The binder covered a patch of the bacterial 2-hydroxy-3-keto-5-methylthiopentenyl-1-phosphate phosphatase made of helical surface and neighbouring loops, including the start of the chain. No experimental measurements were used; all structures and binding effects were computational predictions.

Target sequence: MLFKQKKALVISDFDGTICPVDVGSEVLRRFTQKSRDDIDREYVKNSLGSREAYRKIAPLMTVNPDCLQAYVLKRSRIDPFFARFYRLAKKKGVDVKIVSDGLDFYIRAIMEKNRLGEIEFFSNAIEFGRNDSLTFCFPQANELCGRCGTCKNKILNDYRLMYEKIIYIGDGHSDICPSRCADLVFAKDVLLRTCEEEGTTPYRPFRNFGEISEYLKKNF

Starting 64-residue minibinder: SLLTAIISTLIEAALKDKKKRKEFKELIGKILYILSGDPKIDRAFVRYLRKEFGKKLKEIYAMD

Backbone model:
């Protein structure tokens, strides 16, 4: 017996999902010098992808890494049921990965603060330069599309054949495409409304990770 | 079927050669991305792949 088929992978969004607050938006709003409302309007109107939005915002930001970390850790907390959900998933042999259009710096800081730094995540990257300048990098971009900094759909599809079941957990517009390729979706907010309208992918509403834990107990 | 024979040939090459394995993963990723525009076709294709080649596909993706 050389290899065992893995039962399930949970792929979860971070901002608005594991972390109920959209930390990425809070960071960009706090550390961008002048107004960025035009960029935000284009992004919300879906005429500007996140990769291009990040590139336009970077020159407007001045941020010290220590200040950013302090800001993020003081103002963010994860879903109070997430850590127990993760421990249950491990006990049940269900892998958990994070896909996020946010930034590695704050995702790592928040996850390490909560002693969850072992969880693999895929995100955009921030690189700090001289004079509190920064650039964004997009190691998870999909050049076939080019729209998102992190292509959640591509990442999900890379794992789709490794597992019998992909469970996607999300809340926002960037979760719509990957959710269509999942076997089951736990959804809230915009994603939930889209799942209700389309009706093509099995989905369940959720308020917190405790409800998802109840699903794992019953099905694994 | 012809499709099954073609995919089987690609999988056997990917099991033996790291370069072919990378190329196979990239090809499948592109196909799945293209198919994601039609959930019924996409799901049917993934179900077929898991059913016909699940064990070998798991090996290919586990080899890194």
């Amino acid at each position: 017996m050389l290899f065992k088929q893995k039962k399930a992978l949970v792929i979860s969004d971070f901002d608005g999902t594991i972390c109920p607050v959209d930390v990425g938006s809070e960071v960009l709003r706090r550390f961008t010098q002048k107004s960025r409302d035009d960029i935000d309007r284009e992004y919300v109107k879906n005429s500007l992808g996140s990769r291009e939005a990040y590139r336009k915002i970077a020159p407007l930001m001045t941020v010290n890494p220590d200040c950013l970390q302090a800001y993020v850790l003081k103002r963010s907390r994860i879903d109070p049921f997430f850590a127990r959900f993760y421990r249950l998933a491990k006990k049940k042999g269900v892998d958990v990965k994070i896909v996020s259009d946010g930034l590695d710096f704050y995702i790592r800081a928040i996850m390490e603060k909560n002693r969850l730094g072992e969880i693999e995540f895929f995100s955009n990257a921030i690189e700090f330069g001289r004079n509190d300048s920064l650039t964004f990098c997009f190691p998870q971009a999909n050049e076939l599309c080019g729209r998102c900094g992190t292509c959640k759909n591509k990442i999900l599809n890379d794992y789709r054949l490794m597992y019998e079941k992909i469970i996607y957990i999300g809340d926002g517009h960037s979760d719509i495409c990957p959710s269509r390729c999942a076997d089951l979706v736990f959804a809230k907010d915009v994603l939930l409304r889209t799942c209700e309208e389309e009706g093509t992918t099995p989905y369940r509403p959720f308020r917190n990770f405790g409800e998802i834990s109840e699903y794992l107990k019953k099905n694994f | 079927s012809l499709l099954t024979a073609i995919i089987s040939t690609l999988i056997e090459a990917a099991l033996k050669d790291k370069k072919k394995r990378k190329e196979f993963k990239e090809l499948i990723g592109k196909i799945l991305y293209i198919l994601s525009g039609d959930p019924k076709i996409d799901r049917a294709f993934v179900r077929y792949l898991r059913k016909e080649f699940g064990k070998k596909l798991k090996e290919i993706y586990a080899m890194d």

## Candidate 1

Binder Lys58, which touched target Lys4 and Gln5 and hydrogen-bonded to the Lys4 backbone, was changed to Glu. Looking at this replacement, the predicted binding verdict was neutral, and it was not kept. Glu touched only Gln5, suggesting that the hydrogen bond mattered little.

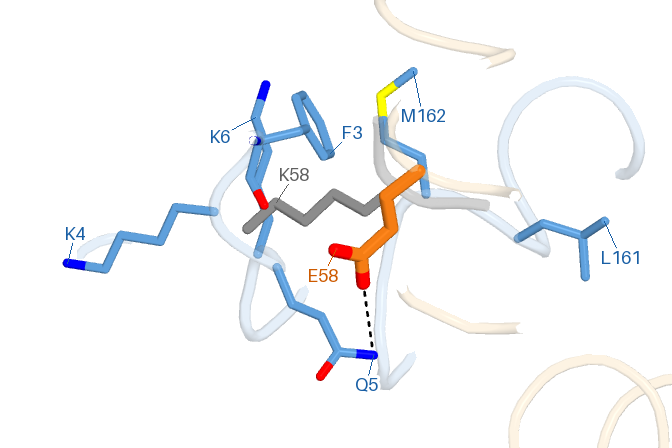
Lys58 to Glu near target Lys4 and Gln5, with the old side chain gray, the new one orange and target residues blue. The close-ups each come from a single predicted structure, whose polar contacts are dashed; the description keeps to bonds found in a majority of the models.

## Candidate 2

Binder Leu32 went to Val and Arg50 to Gln. Leu32 had rested on target Asn157, while Arg50 bonded to the backbone of target Arg160 and Tyr163 and formed a salt bridge with Asp183. Predicted binding went sharply down, and both were discarded. No reliable pose emerged; either shorter side chain may have fallen short of its partners.

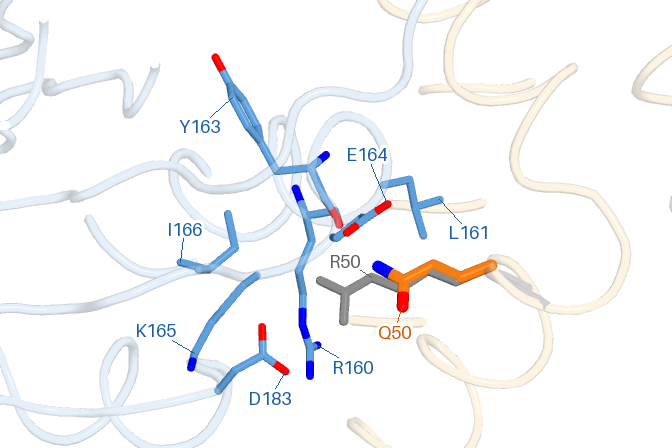
Arg50 to Gln, overlaid on the earlier pose, near target Arg160, Tyr163 and Asp183.

## Candidate 3

Binder Leu49, against target Leu161, became Phe, and Lys58, against target Lys4 and Gln5, became Tyr. This binder was predicted to be on par with the best design so far, which stood. Phe still met Leu161 and Tyr spread over target Phe3, Gln5, Lys6 and Met162, without evident benefit.

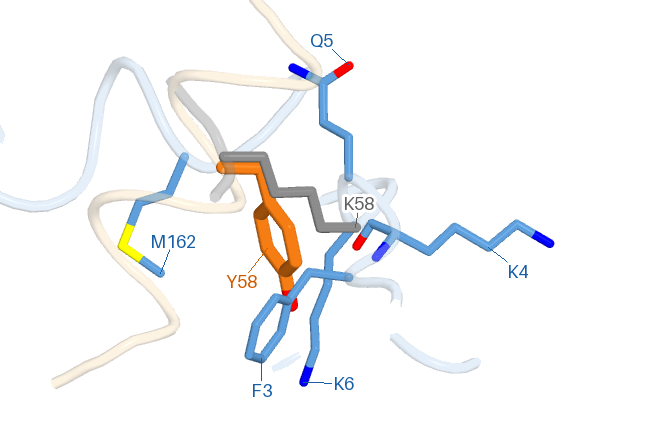
Lys58 to Tyr near target Phe3, Gln5, Lys6 and Met162.

## Candidate 4

Binder Pro39, without a steady contact, became Tyr. Arg43, hydrogen-bonded to target Thr201 and the Arg180 backbone, became Lys. The predicted verdict on binding was favorable, and both were carried forward. Tyr lay against target Thr200 and bonded to its backbone; Lys bonded to the target's Ala182 backbone, despite nearing positively charged Arg160. Either could have supplied the gain.

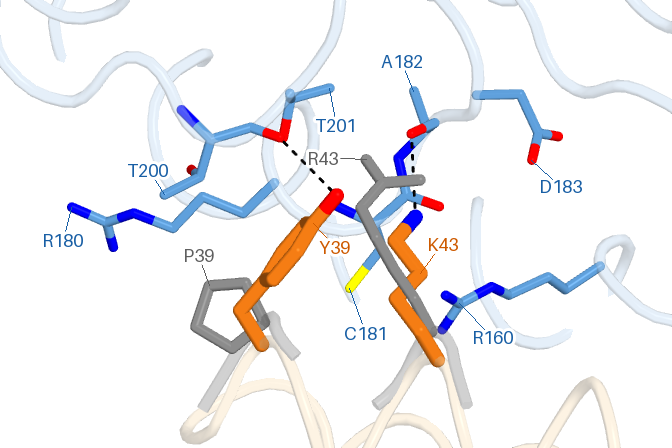
Arg43 to Lys and Pro39 to Tyr near target Arg160, Ala182 and Thr200.

## Candidate 5

Binder Arg50, bonded to the backbone of target Arg160 and Tyr163, became Tyr, while Lys55, with no steady partner, became Phe. Expected binding dropped steeply, and neither was kept. The binder found no dependable pose. Tyr probably could not replace arginine's several hydrogen-bond donors, though Phe55 may have contributed.

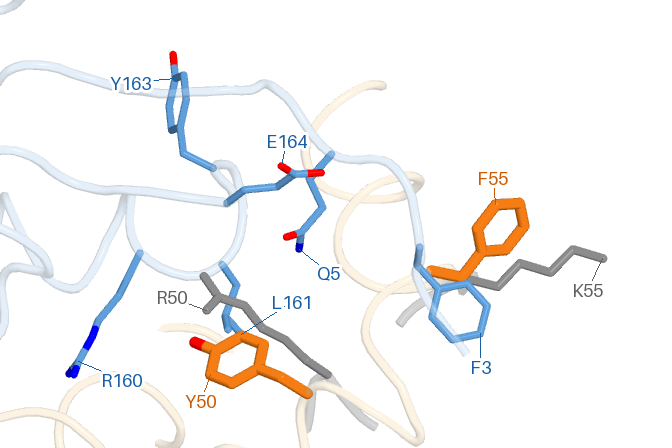
Arg50 to Tyr and Lys55 to Phe, overlaid on the earlier pose, near target Phe3, Arg160 and Tyr163.

## Candidate 6

Binder Lys58, now only grazing target Gln5, was changed to Trp. The result was predicted to be looser than the best design so far and was set aside. Trp reached target Phe3 and Lys4, but binder Tyr39 lost its hydrogen bond and Leu32 left target Arg160. Accommodating the large ring may have disturbed distant contacts.

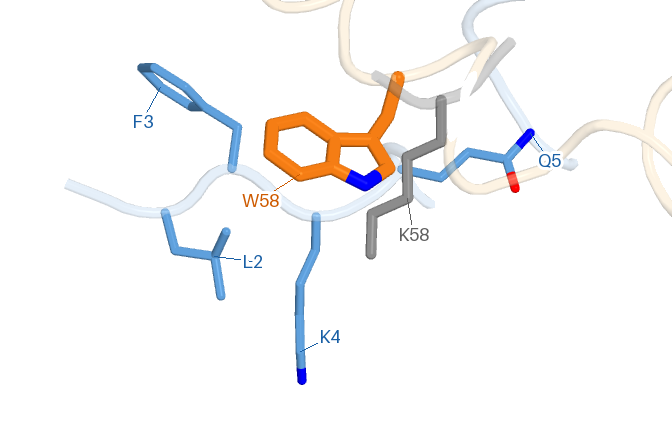
Lys58 to Trp near target Phe3 and Lys4.

## Candidate 7

Binder Gly29, lightly touching target Lys154, Asn157 and Asp158, became Ala. Asp42, salt-bridged to target Arg160, became His. Here the predicted binding verdict was strongly favorable, and both were kept. His hydrogen-bonded to Asn157 and lay against Arg160 and target Cys181, while Ala brushed Asn157 and Asp158. The ring may have fitted better than a carboxylate, and Ala may have steadied its helix; the two effects were not separated.

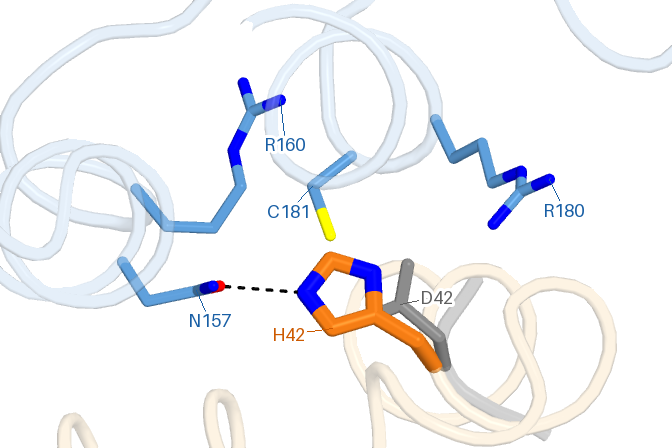
Asp42 to His near target Asn157, Arg160 and Cys181.

## Candidate 8

Binder Val46, resting on target Arg160, went to Gly, and Tyr61, covering target Leu161 and Met162, went to Arg. Modelled binding fell heavily, so both were dropped. No convincing pose remained. Gly removes packing and weakens helices, and Arg would bring charge to a hydrophobic patch, so either was a plausible cause.

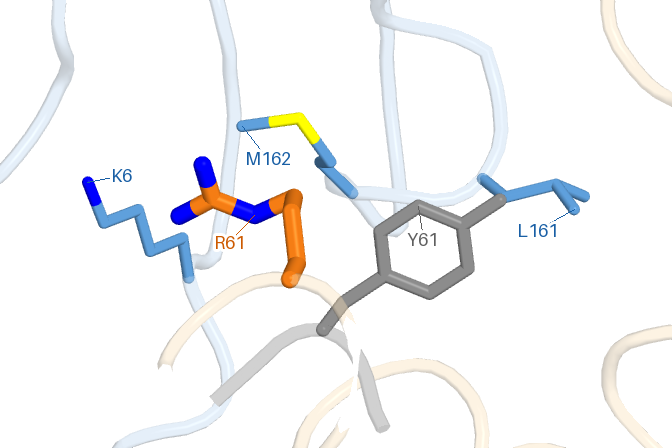
Tyr61 to Arg near target Leu161 and Met162.

## Candidate 9

Binder Leu32 became Trp and Tyr33 became Gln. Leu32 had contacted target Asn157, Arg160 and Leu161; Tyr33 had hydrogen-bonded to target Asn142 and nestled among Leu144, Cys151, Asn153 and Lys154. The binder was predicted to be much looser than the best design so far and was discarded. Trp retained Leu32's partners and added a bond to the Asn157 backbone, but Gln kept only Leu144. Losing the tyrosine ring seemed the likelier cause, although Trp may have crowded its neighbours.

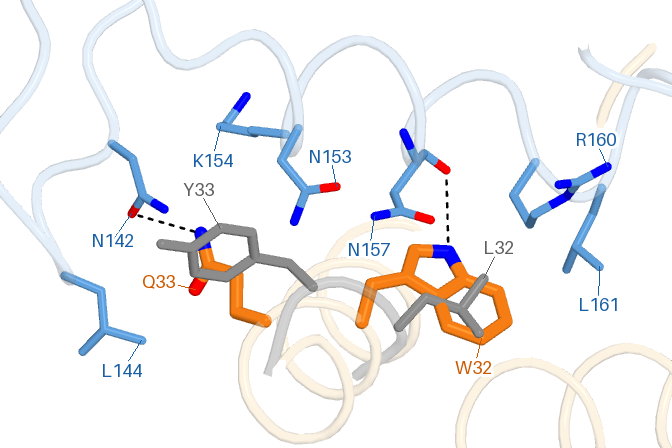
Tyr33 to Gln and Leu32 to Trp near target Asn142, Leu144, Asn157 and Leu161.

## Candidate 10

Binder Ile34, just reaching target Leu144, and Tyr61, on target Leu161 and Met162, both became Phe. For this pair, the predicted binding verdict was unfavorable, and neither was retained. Phe34 settled against Leu144 and Phe61 kept both partners, so the contacts did not explain the loss.

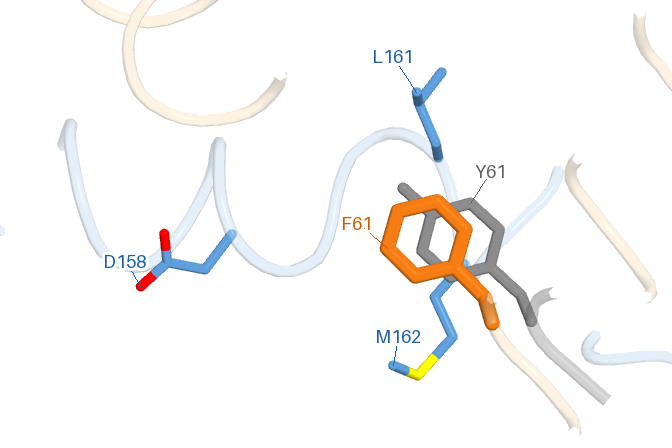
Tyr61 to Phe near target Leu161 and Met162.

## Candidate 11

Binder His42 became Ile and Arg50 became Trp. His42 had engaged target Asn157, Arg160 and Cys181, and Arg50 the backbone of target Arg160, Tyr163 and Glu164. Computed binding went far down, and the pair was rejected. The pose shifted: Ile kept only Cys181, while Trp met target Phe3, Gln5 and Leu161, bonding to the Leu161 backbone. The new packing apparently could not offset the lost polar anchors.

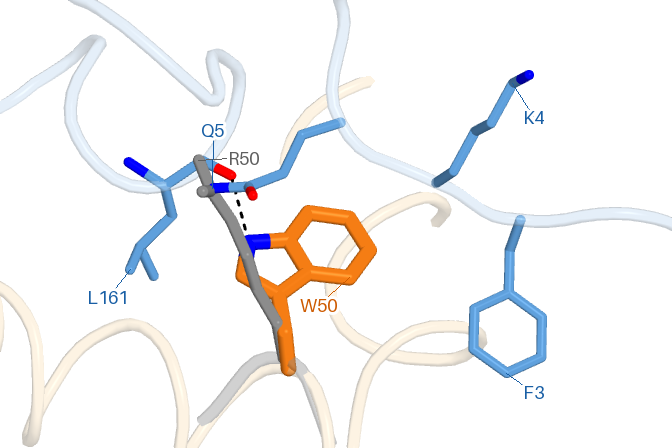
Arg50 to Trp, with the old binder overlaid on the new pose, near target Phe3, Gln5 and Leu161.

## Candidate 12

Binder Ser36, hydrogen-bonded to target Asn153, went to Leu, and Glu59, against target Phe3, went to Ile. This candidate was expected to bind far more loosely than the best design so far and was abandoned. Its pose could not be placed reliably. Leu cannot form Ser's side-chain hydrogen bond and may have been too bulky, though Ile59 was not tested separately.

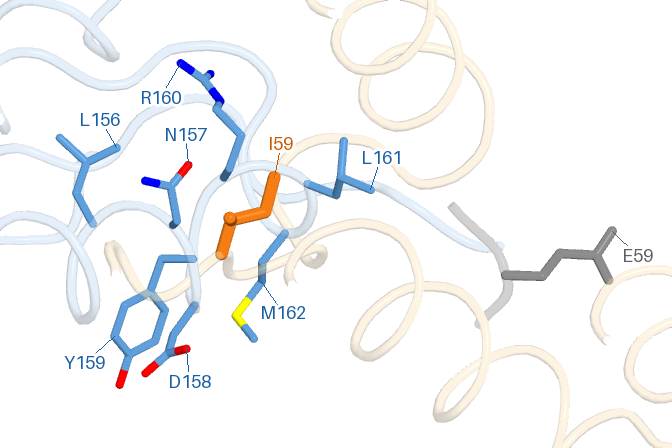
Glu59 to Ile, overlaid on the earlier pose, with target Arg160, Leu161 and Met162.

## Candidate 13

Binder Arg50, bonded to the backbone of target Arg160, Tyr163 and Glu164, was changed to His alone. The predicted verdict on binding was unfavorable, so Arg stayed. His merely grazed target Leu161. Arginine's reach and backbone hydrogen bonds seemed to outweigh any repulsion from nearby Arg160.

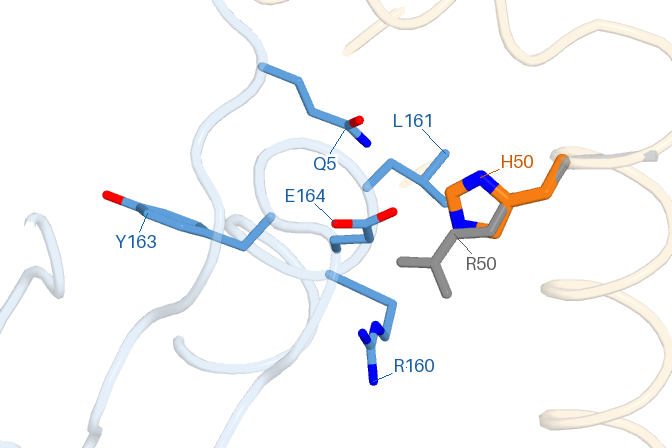
Arg50 to His near target Arg160, Leu161, Tyr163 and Glu164.

## Candidate 14

Binder Tyr39, lying against target Arg180 and Thr200, was returned to Pro. Predicted binding went up, and the replacement was kept. Pro touched only Arg180, and binder Lys43 lost its bond to the target's Ala182 backbone. Contacts did not account for the gain, but proline often suits the start of a helix, which it occupied here.

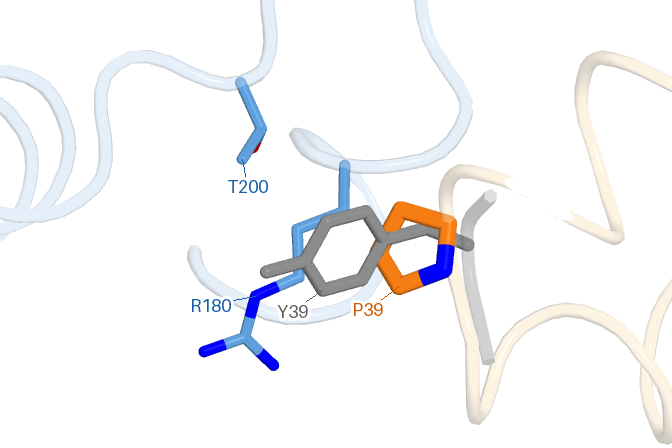
Tyr39 to Pro near target Arg180 and Thr200.

## Candidate 15

Binder Glu59, resting against target Phe3, became Val. The binder was predicted to be level with the best design so far, and Glu stayed. Val scarcely reached Phe3, suggesting a dispensable contact and pointing toward Leu36 as the likelier problem in candidate 12.

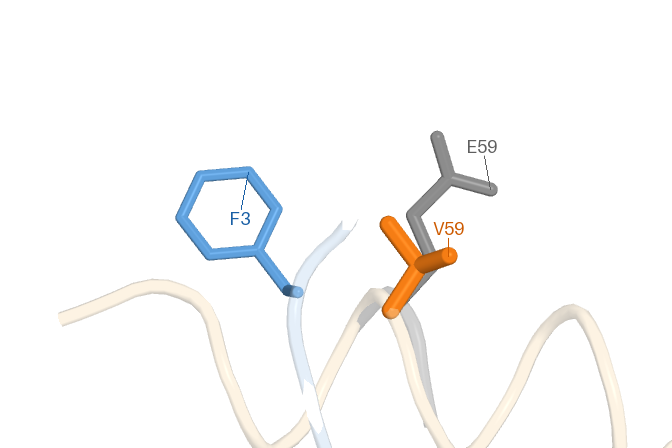
Glu59 to Val near target Phe3.

## Candidate 16

Binder Ile28, on target Leu161, became Leu, and Ala62, on target Phe3, became Tyr. Looking at these replacements, the predicted binding verdict was neutral, and neither was adopted. Leu kept Leu161. Tyr added target Gln5, Lys6 and Met162, bonding to the backbone of the latter two, but binder Tyr33 lost its bond to target Asn142, possibly cancelling any benefit.

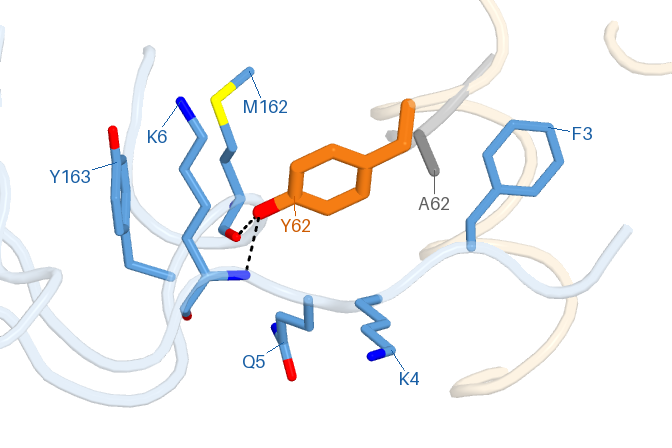
Ala62 to Tyr near target Phe3, Gln5, Lys6 and Met162.

## The design and its target

Candidate 14 was the overall best, predicted to bind far better than the start. It carried Gly29 to Ala, Asp42 to His and Arg43 to Lys.

Final sequence: SLLTAIISTLIEAALKDKKKRKEFKELIAKILYILSGDPKIHKAFVRYLRKEFGKKLKEIYAMD

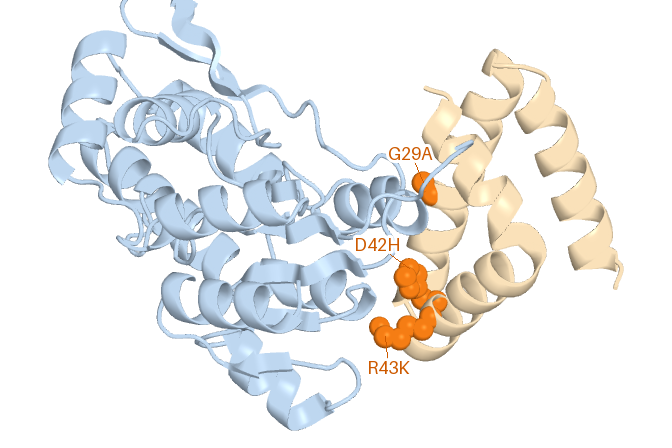
The whole final complex, with the target pale blue, the binder pale orange and side chains differing from the start as orange spheres.

The predictions favored a binder anchored along the target's Asn153 to Met162 helix and adjoining loops. Binder position 50 called for Arg, donating hydrogen bonds to the backbone of target Arg160 and Tyr163. His42, introduced alongside Ala29, joined target Asn157, Arg160 and Cys181, while binder Pro39 and Lys43 met target Arg180.

Other apparent supports, tested only in paired replacements, were the binder's Tyr33 ring beside target Asn142 and Leu144, small polar Ser36 at target Asn153, and the nonpolar packing of Leu32, Val46 and Tyr61 across target Arg160 to Met162.

The predictions argued against replacing Arg50, stripping away those supports, or placing Tyr at 39 or Trp at 58. Extra contacts from binder positions 58 and 62 around the target's first residues brought no predicted gain.